The starting design is a nanobody (VHH) modelled against a DUF2190 family protein from Chloroflexota. It sits with its third hypervariable loop, CDR3, running alongside a target strand, while residues in and around CDR1 reach the neighbouring loops.

Target sequence: MGYADGHHDSPADTKDRLTRVGSKYRATPTGVADGDNVYLLVDSGGRLITRAQYRAATFKVIDAVAITAGTPATVWTPASGKTVRLLGWALSSTAGAALEFQDSGTPGTVIAQTPLLAAAGVHNSPDIGEGVALAAADNTLELDVTATSTVSGMVFGVEE

Starting design: DVQLVESGGGLVQPGGSLRLSCVASGFRFGRSTMGWVRQAPGKGLEWVSDIYVDGTTYYADSVKGRFAISRDNAKNTLYLQMNRLKPEDTAVYYCARHSKDIDGGGNTLKLIAGQGTQVTVSS

Folding the sequences together gives this model.
Amino acid sequence: MGYADGHHDSPADTKDRLTRVGSKYRATPTGVADGDNVYLLVDSGGRLITRAQYRAATFKVIDAVAITAGTPATVWTPASGKTVRLLGWALSSTAGAALEFQDSGTPGTVIAQTPLLAAAGVHNSPDIGEGVALAAADNTLELDVTATSTVSGMVFGVEE
Amino acid sequence: DVQLVESGGGLVQPGGSLRLSCVASGFRFGRSTMGWVRQAPGKGLEWVSDIYVDGTTYYADSVKGRFAISRDNAKNTLYLQMNRLKPEDTAVYYCARHSKDIDGGGNTLKLIAGQGTQVTVSS
Repeated sequence: MGYADGHHDSPADTKDRLTRVGSKYRATPTGVADGDNVYLLVDSGGRLITRAQYRAATFKVIDAVAITAGTPATVWTPASGKTVRLLGWALSSTAGAALEFQDSGTPGTVIAQTPLLAAAGVHNSPDIGEGVALAAADNTLELDVTATSTVSGMVFGVEE
Repeated sequence: DVQLVESGGGLVQPGGSLRLSCVASGFRFGRSTMGWVRQAPGKGLEWVSDIYVDGTTYYADSVKGRFAISRDNAKNTLYLQMNRLKPEDTAVYYCARHSKDIDGGGNTLKLIAGQGTQVTVSS
């Protein structure tokens, strides 16, 4: 009687059964057509090759710009017909403030905000998953501050 | 939609007073830098006054001591009290929300303004 063996590095006596799956190394992966069967691919070390579907990222640099509280600054104007999706930021401010990301289509509406800092510091985004899209195509991403500050760094996301 | 509706203009004799109002909607008025600009006949826009979120006010030299900007955030209304009016104050007065554009390394002031209210100071 033959059995499938799922016990590689497993405890000798486990009630959980595993289905083994294999994969294939290809030095030059081939393209596939719709409806093809495909292998899971590995690199030359046998590590599974995975790649998230990646949309082309846009990075917008803010080079030491003084932002007055209540006077939002447009940081990202998309190409015509495109919608901005904010994916993250890495910014500093010279005064204690929170940074407010706003949508030009609904002026003053905050779509993302950093924690309020007591003094000068760094505002790095967490992982915000799929990010935040502006409400309509052609809307610009704006940045305001809760206290007037010079802001430096970058904002990033996609146009879709 | 963003709207700024100015009112309170009219004809007044020199030395008179007017109070302009600007009712705002479609944005967070209490978190916005607001101001007044004016345009005299045949001339460009002239900055008059700003009020910042923290309540700090600034005035053009030509109006200091005569004009007072204020806001009522509960009513989403910006005011301009104009006293001791002069013929050179004759203009269309616009309420404006401030923003700027810094994309691509620019630094361009943008103003979103209403339709304006006419102030005429004549003898």

All structures here are computed, and each outcome reflects a prediction of the variant's interface rather than a measurement. Residues are numbered sequentially along each chain, without an antibody numbering scheme.

In CDR3, binder Lys100, Ile102 and Asp103 form main-chain hydrogen bonds with target Thr74, and Lys100 also pairs with target Pro72. Binder Thr33 holds the target loop from Ala69 to Thr71. Binder Val2, Phe27 and Arg97 gather around target Pro107, and binder Arg28 and Arg31 form salt bridges with target Glu100. Each round alters the incumbent, the best design so far, and changes carry forward only when the variant replaces it.

Round 1 puts glutamate in place of binder Gly104, and against the incumbent the variant is predicted to bind more weakly. The glycine has no consistent partner, and the glutamate only grazes target Thr77. The change may cost backbone freedom and add a charge without earning an interaction in return.

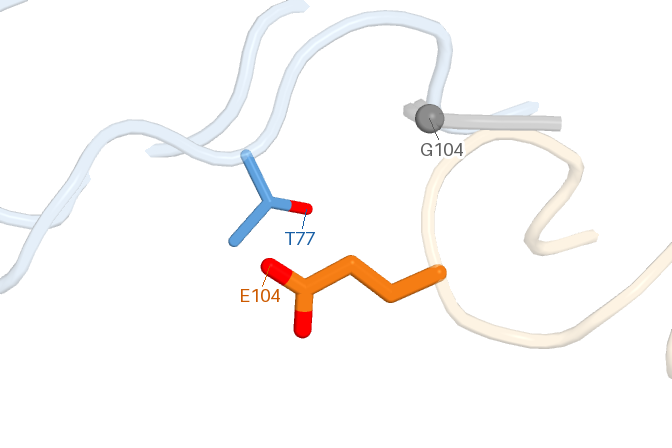
Glutamate in place of binder Gly104 near target Thr77, with the old binder laid onto the new pose, the old residue gray, the new one orange and the target blue. Only one of the repeated predictions is pictured each time, with dashes for its possible hydrogen bonds; the text follows the consensus of the predictions, so the two can differ.

Round 2 modifies the binder with methionine in place of Thr33 and serine in place of Asp101, and predicted affinity falls sharply. In the incumbent, Thr33 hydrogen-bonds to target Thr71 and the backbone of Ala69 and Gly70, while Asp101 rests on target Thr74. The variant cannot be placed reliably on the target. Methionine is longer than threonine and lacks its hydroxyl, which may not suit that loop, but either change could be responsible.

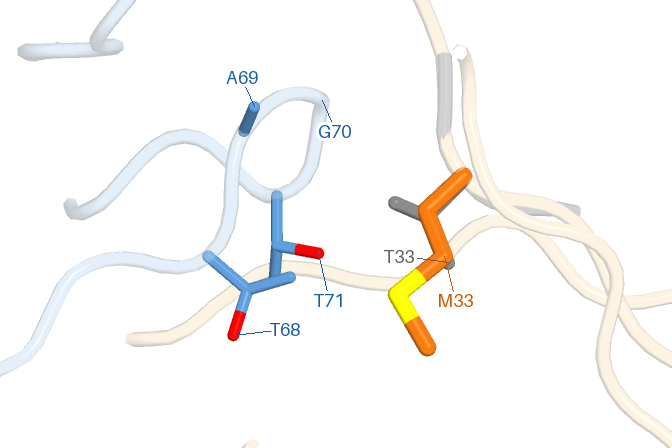
Methionine in place of binder Thr33, with target Thr68, Ala69, Gly70 and Thr71.

If phenylalanine goes in place of binder Lys100, as in round 3, the incumbent is expected to be roughly matched, so it stays. Main-chain pairing with target Pro72 and Thr74 survives. The ring lies against target Thr71, giving up lysine's contact with Ala73 and its hydrogen bond to the Ala66 backbone. Elsewhere, binder Lys110 gains a hydrogen bond to target Thr74 and binder Thr33 loses one to target Ala69, so gains and losses appear to balance.

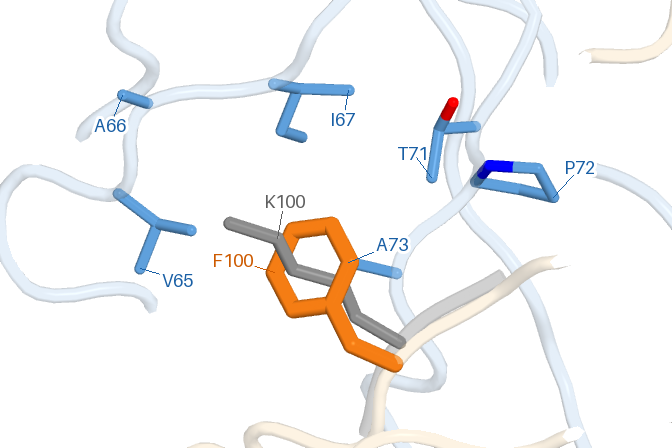
Phenylalanine in place of binder Lys100, with target Val65 to Ile67 and Thr71 to Ala73.

In round 4, with threonine in place of binder Asp103, computed affinity turns out essentially unchanged, and the incumbent remains. Aspartate's salt bridge to target Lys60 and its hydrogen bonds to the Thr74 and Thr77 backbone disappear, while threonine lies against target Thr74, Val75 and Trp76. Its branched side chain is generally comfortable in strands, which may offset the lost polar contacts.

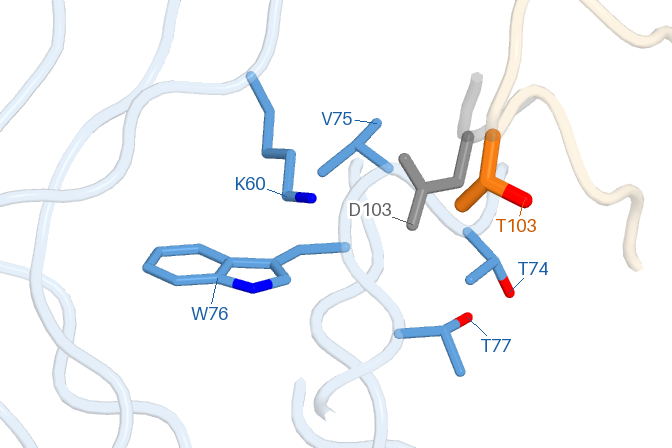
Threonine in place of binder Asp103, with target Lys60 and Thr74 to Thr77.

Round 5 enters serine in place of binder Thr33 and glycine in place of Ser99, and the predicted verdict is an impaired binder. Ser33 keeps hydrogen bonds to target Ala69 and Gly70 but not Thr71. Gly99 only skims target Thr71 and Pro72, whereas the serine rested on that proline. Binder Lys110 gains bonds to target Thr74 and Glu142, apparently too little to compensate for trimming both side chains.

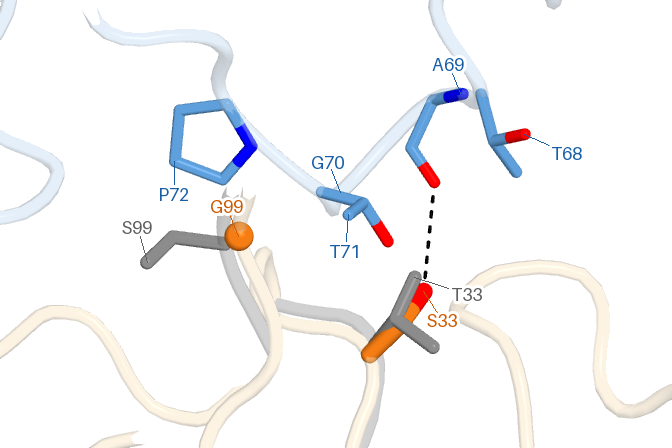
Serine in place of binder Thr33 and glycine in place of Ser99, with target Thr68 to Pro72.

Round 6 sets alanine in place of binder Phe27, and compared with the incumbent, modelled binding is weaker. The aromatic ring presses against target Pro107, which alanine's methyl group scarcely reaches. This isolated change suggests that the proline needs a substantial nonpolar partner.

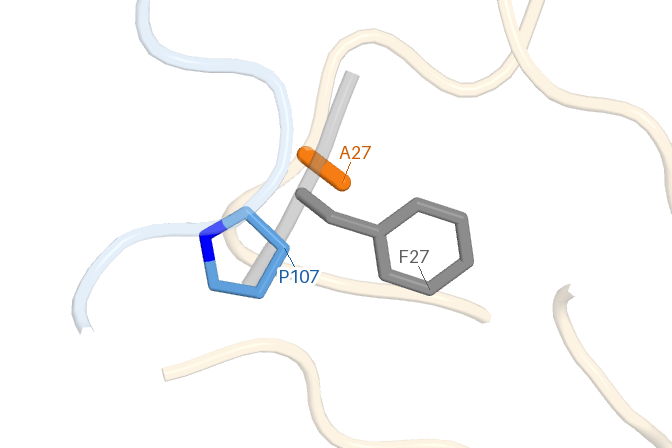
Alanine in place of binder Phe27, with target Pro107.

Round 7 alters the binder through lysine in place of Arg31 and aspartate in place of Ser32, and its predicted affinity drops steeply. Before the changes, Arg31 forms a salt bridge with target Glu100 and Ser32 brushes target Gly70; afterwards, no dependable binding arrangement emerges. Lysine may not reproduce arginine's geometry, or a new negative charge may be unwelcome nearby, and the pair does not distinguish these possibilities.

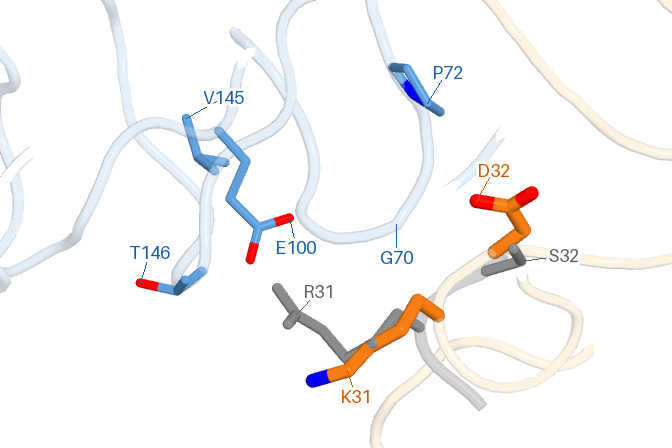
Lysine in place of binder Arg31 and aspartate in place of Ser32, with target Gly70, Pro72, Glu100, Val145 and Thr146.

If the binder takes leucine in place of His98 and asparagine in place of Ser99, as in round 8, it is predicted to draw about level with the incumbent, which is retained. Leucine makes only glancing contact where histidine leaned on target Thr71. Asparagine stays against target Pro72 and adds a hydrogen bond to Glu142, possibly compensating. Binder Lys110 again gains its bond to target Thr74, and binder Thr33 loses its bond to target Ala69.

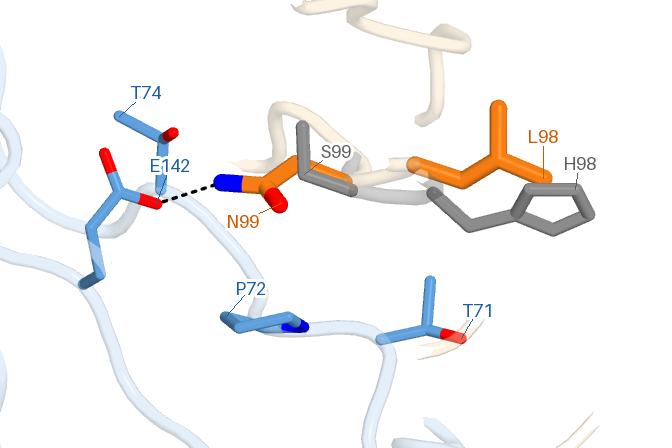
Leucine in place of binder His98 and asparagine in place of Ser99, with target Thr71, Pro72, Thr74 and Glu142.

With glutamate in place of binder Lys100 in round 9, computed affinity comes out lower. The new residue keeps the main-chain pairing and touches target Thr71 and Ala73, but the hydrogen bond to target Ala66 goes, as does that between binder Thr33 and target Ala69. Phenylalanine loses the same bonds without penalty, so the likelier cause is glutamate's negative charge or smaller nonpolar surface.

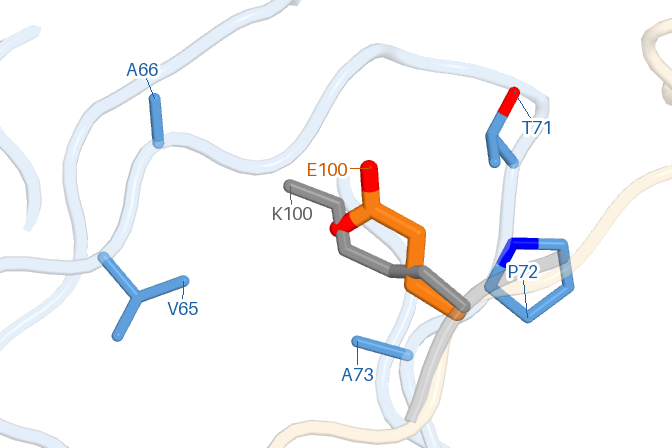
Glutamate in place of binder Lys100, with target Val65, Ala66 and Thr71 to Ala73.

For round 10, with tryptophan in place of binder Phe27 and serine in place of His98, the computed verdict is poorer binding. Tryptophan still covers target Pro107, but serine hardly reaches target Thr71, the histidine's partner. Binder Arg97 picks up target Pro72, while binder Thr33 loses its bond to target Ala69. Excess bulk at position 27 and reduced contact at 98 are both plausible causes.

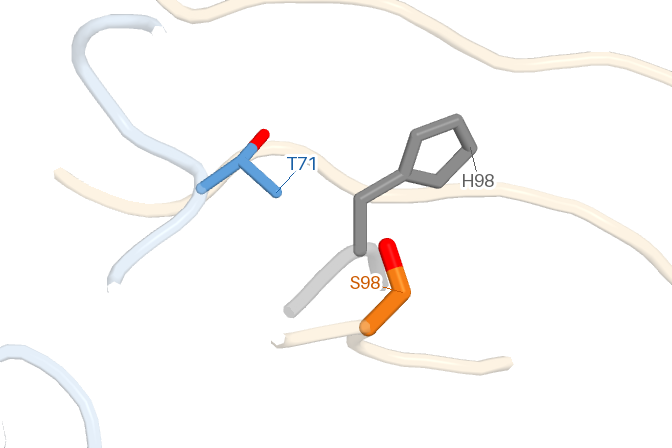
Serine in place of binder His98, with target Thr71.

Round 11 puts arginine in place of binder Gly26 and aspartate in place of Thr33, and the variant is predicted to bind far more weakly than the incumbent. Gly26 originally just grazes target Pro107, whereas Thr33 is hydrogen-bonded into the target loop around Gly70. The variant's placement is too uncertain to assign contacts. Charged aspartate cannot donate a hydrogen bond as threonine's hydroxyl does, although the bulky arginine may also contribute.

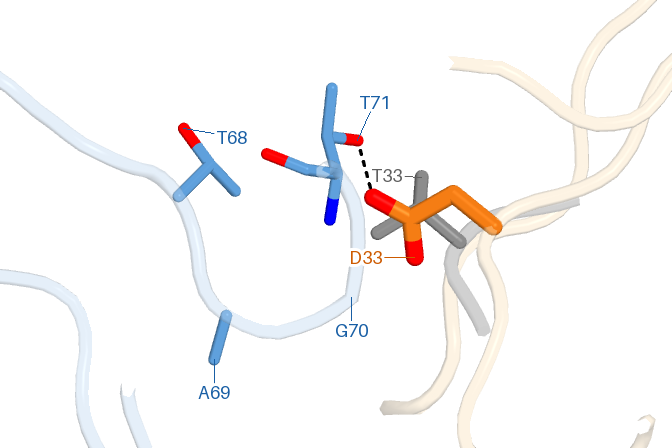
Aspartate in place of binder Thr33, with target Thr68 to Thr71.

Round 12 modifies the binder with glutamate in place of Tyr58 and threonine in place of Asp103, and predicted affinity rises, making this variant the incumbent. Thr103 again trades the salt bridge with target Lys60 and the backbone hydrogen bonds for a seat on target Thr74, Val75 and Trp76. Because that change alone is neutral in round 4, the gain points to Glu58, by itself or together with Thr103. Neither residue at position 58 contacts the target consistently, so the contacts leave the gain unexplained.

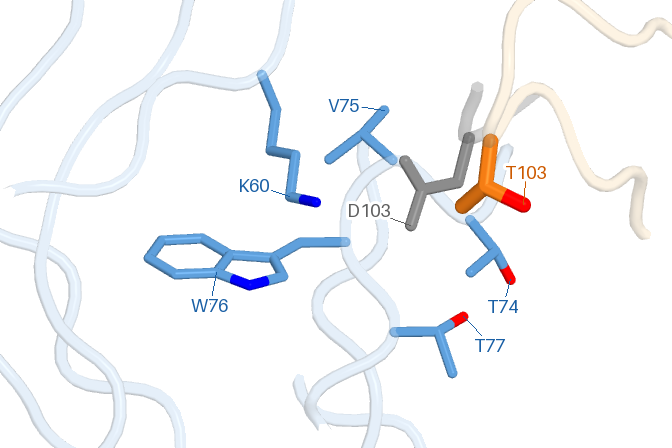
Threonine in place of binder Asp103, with target Lys60, Thr74, Val75, Trp76 and Thr77.

If leucine goes in place of binder Phe27 and phenylalanine in place of Lys100, as in round 13, the incumbent is predicted to be outperformed, and both changes carry forward. Leucine preserves the contact with target Pro107. Phe100 loses lysine's bond to target Ala66 but keeps the main-chain pairing and now nestles among target Val65, Thr71, Pro72 and Ala73. Binder Arg97 gains contact with target Pro72 and a salt bridge to Glu142, and binder Lys110 bonds to target Thr74. Binder Thr33 and Ile102 lose target Ala69 and Ala73, respectively. Broader nonpolar packing may help, but Phe100 alone is neutral in round 3, and neither change can be credited separately.

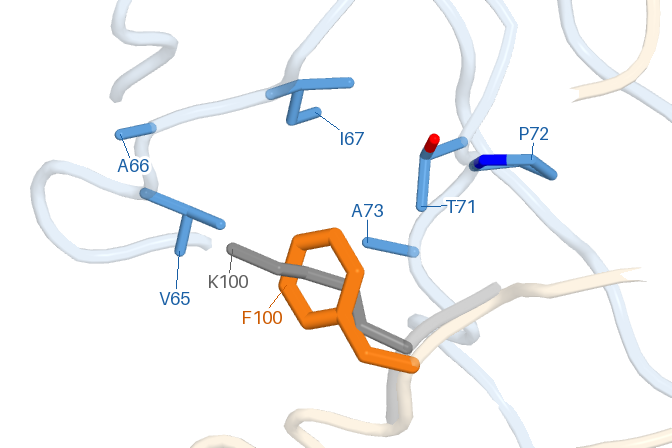
Phenylalanine in place of binder Lys100, with target Val65, Ala66, Ile67, Thr71, Pro72 and Ala73.

In round 14, with arginine in place of binder Ile112, modelled affinity proves much lower. Isoleucine sits against target Pro107, whereas arginine only brushes that proline and target Ser104. A long, charged side chain seems a poor substitute in the nonpolar cluster around the proline.

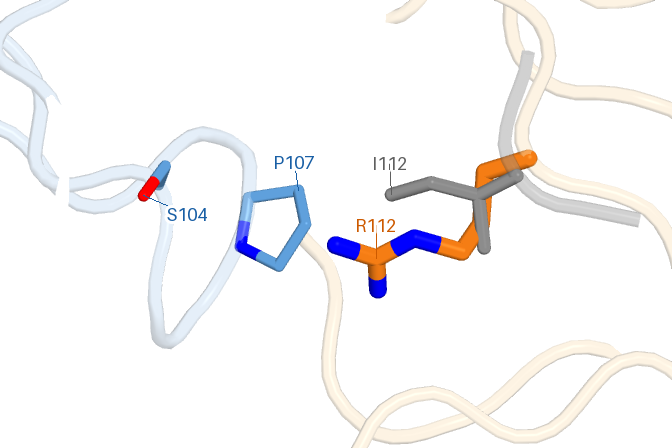
Arginine in place of binder Ile112, with target Ser104 and Pro107.

Round 15 brings serine in place of binder Asp101 and threonine in place of Ile102, and the prediction is a severely impaired binder. Serine largely loses aspartate's contact with target Thr74. Isoleucine spans target Ile62, Val65 and Val75, of which threonine retains only Val65, despite adding a hydrogen bond to the Thr74 backbone. Binder Thr103 also loses its packing against target Thr74 and Val75, and binder Arg31 loses a bond to the backbone of target Val145. Uncovering the hydrophobic patch is a likely cost, though Ser101 may share the blame.

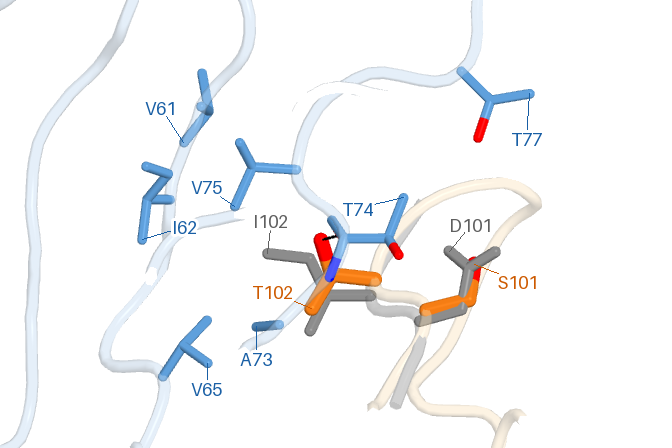
Serine in place of binder Asp101 and threonine in place of Ile102, with target residues including Ile62, Val65, Thr74 and Val75.

Round 16 sets proline in place of binder Leu109, and the variant is predicted to bind more tightly than the incumbent, which it replaces. Neither residue makes lasting contact with the target, so contacts do not account for the result. Proline restricts the backbone and might help hold CDR3 in its binding shape.

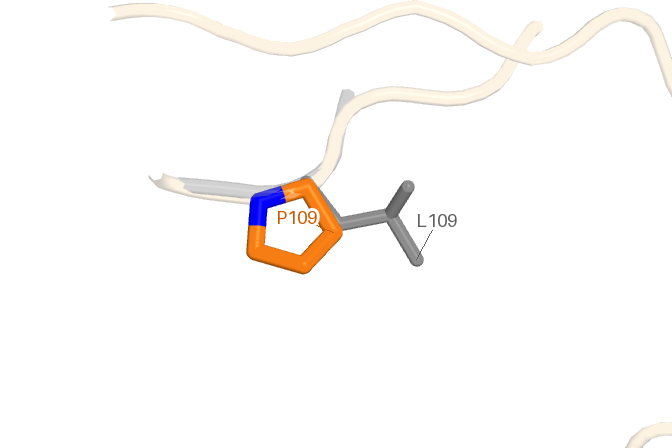
Proline in place of binder Leu109, with no target residue near enough to be drawn.

Round 17 alters the binder through asparagine in place of Asp101, and expected affinity falls, leaving the incumbent standing. Asparagine stays against target Thr74 and adds a hydrogen bond to it, while binder Lys110 gains a hydrogen bond to target Thr140 and a salt bridge to Glu142. Binder Thr103, however, no longer rests on target Thr74. That loss or the missing negative charge may matter, but the contacts give no clear explanation.

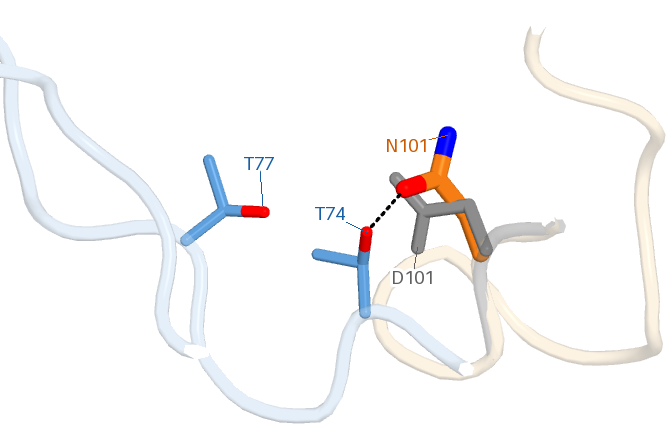
Asparagine in place of binder Asp101, with target Thr74 and Thr77.

The best design overall is the round 16 variant, which has a confidently modelled interface and is predicted to bind far better than the starting design. It carries leucine in place of Phe27, glutamate in place of Tyr58, phenylalanine in place of Lys100, threonine in place of Asp103 and proline in place of Leu109.

Final design: DVQLVESGGGLVQPGGSLRLSCVASGLRFGRSTMGWVRQAPGKGLEWVSDIYVDGTTEYADSVKGRFAISRDNAKNTLYLQMNRLKPEDTAVYYCARHSFDITGGGNTPKLIAGQGTQVTVSS

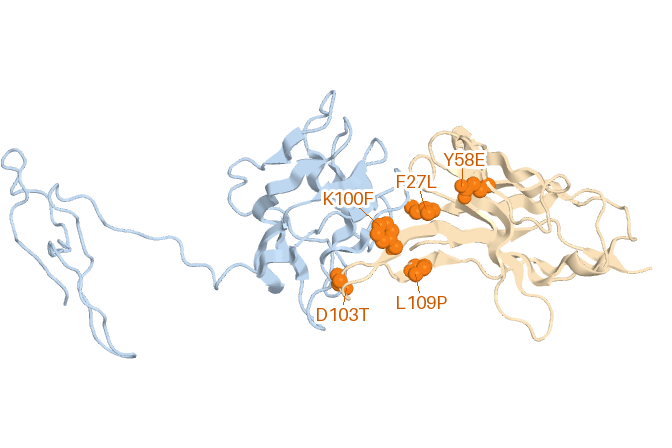
The whole final complex, with the target pale blue, the binder pale orange and the side chains that differ from the start as orange spheres.

The predictions favor a binder whose positions 100 and 102 pair through the main chain with target Pro72 and Thr74 while covering the adjacent nonpolar surface. The preferred stretch has phenylalanine at 100, aspartate at 101, isoleucine at 102 over target Ile62, Val65 and Val75, and threonine at 103, where the salt bridge to target Lys60 appears dispensable. Target Pro107 is best served by sizeable hydrophobic side chains, leucine or phenylalanine at binder position 27 and isoleucine at 112. The favored design also keeps Thr33 on the target loop around Gly70, and arginines at 28 and 97 opposite target Glu100 and Glu142. Binder Glu58 and Pro109 are favored without consistent target contacts.

The predictions disfavor alanine at binder position 27, glutamate at 100 or 104, asparagine at 101 and especially arginine at 112. Replacing Thr33, making position 102 polar or altering Arg31 and Ser32 also looks unfavorable, although that evidence comes only from paired changes.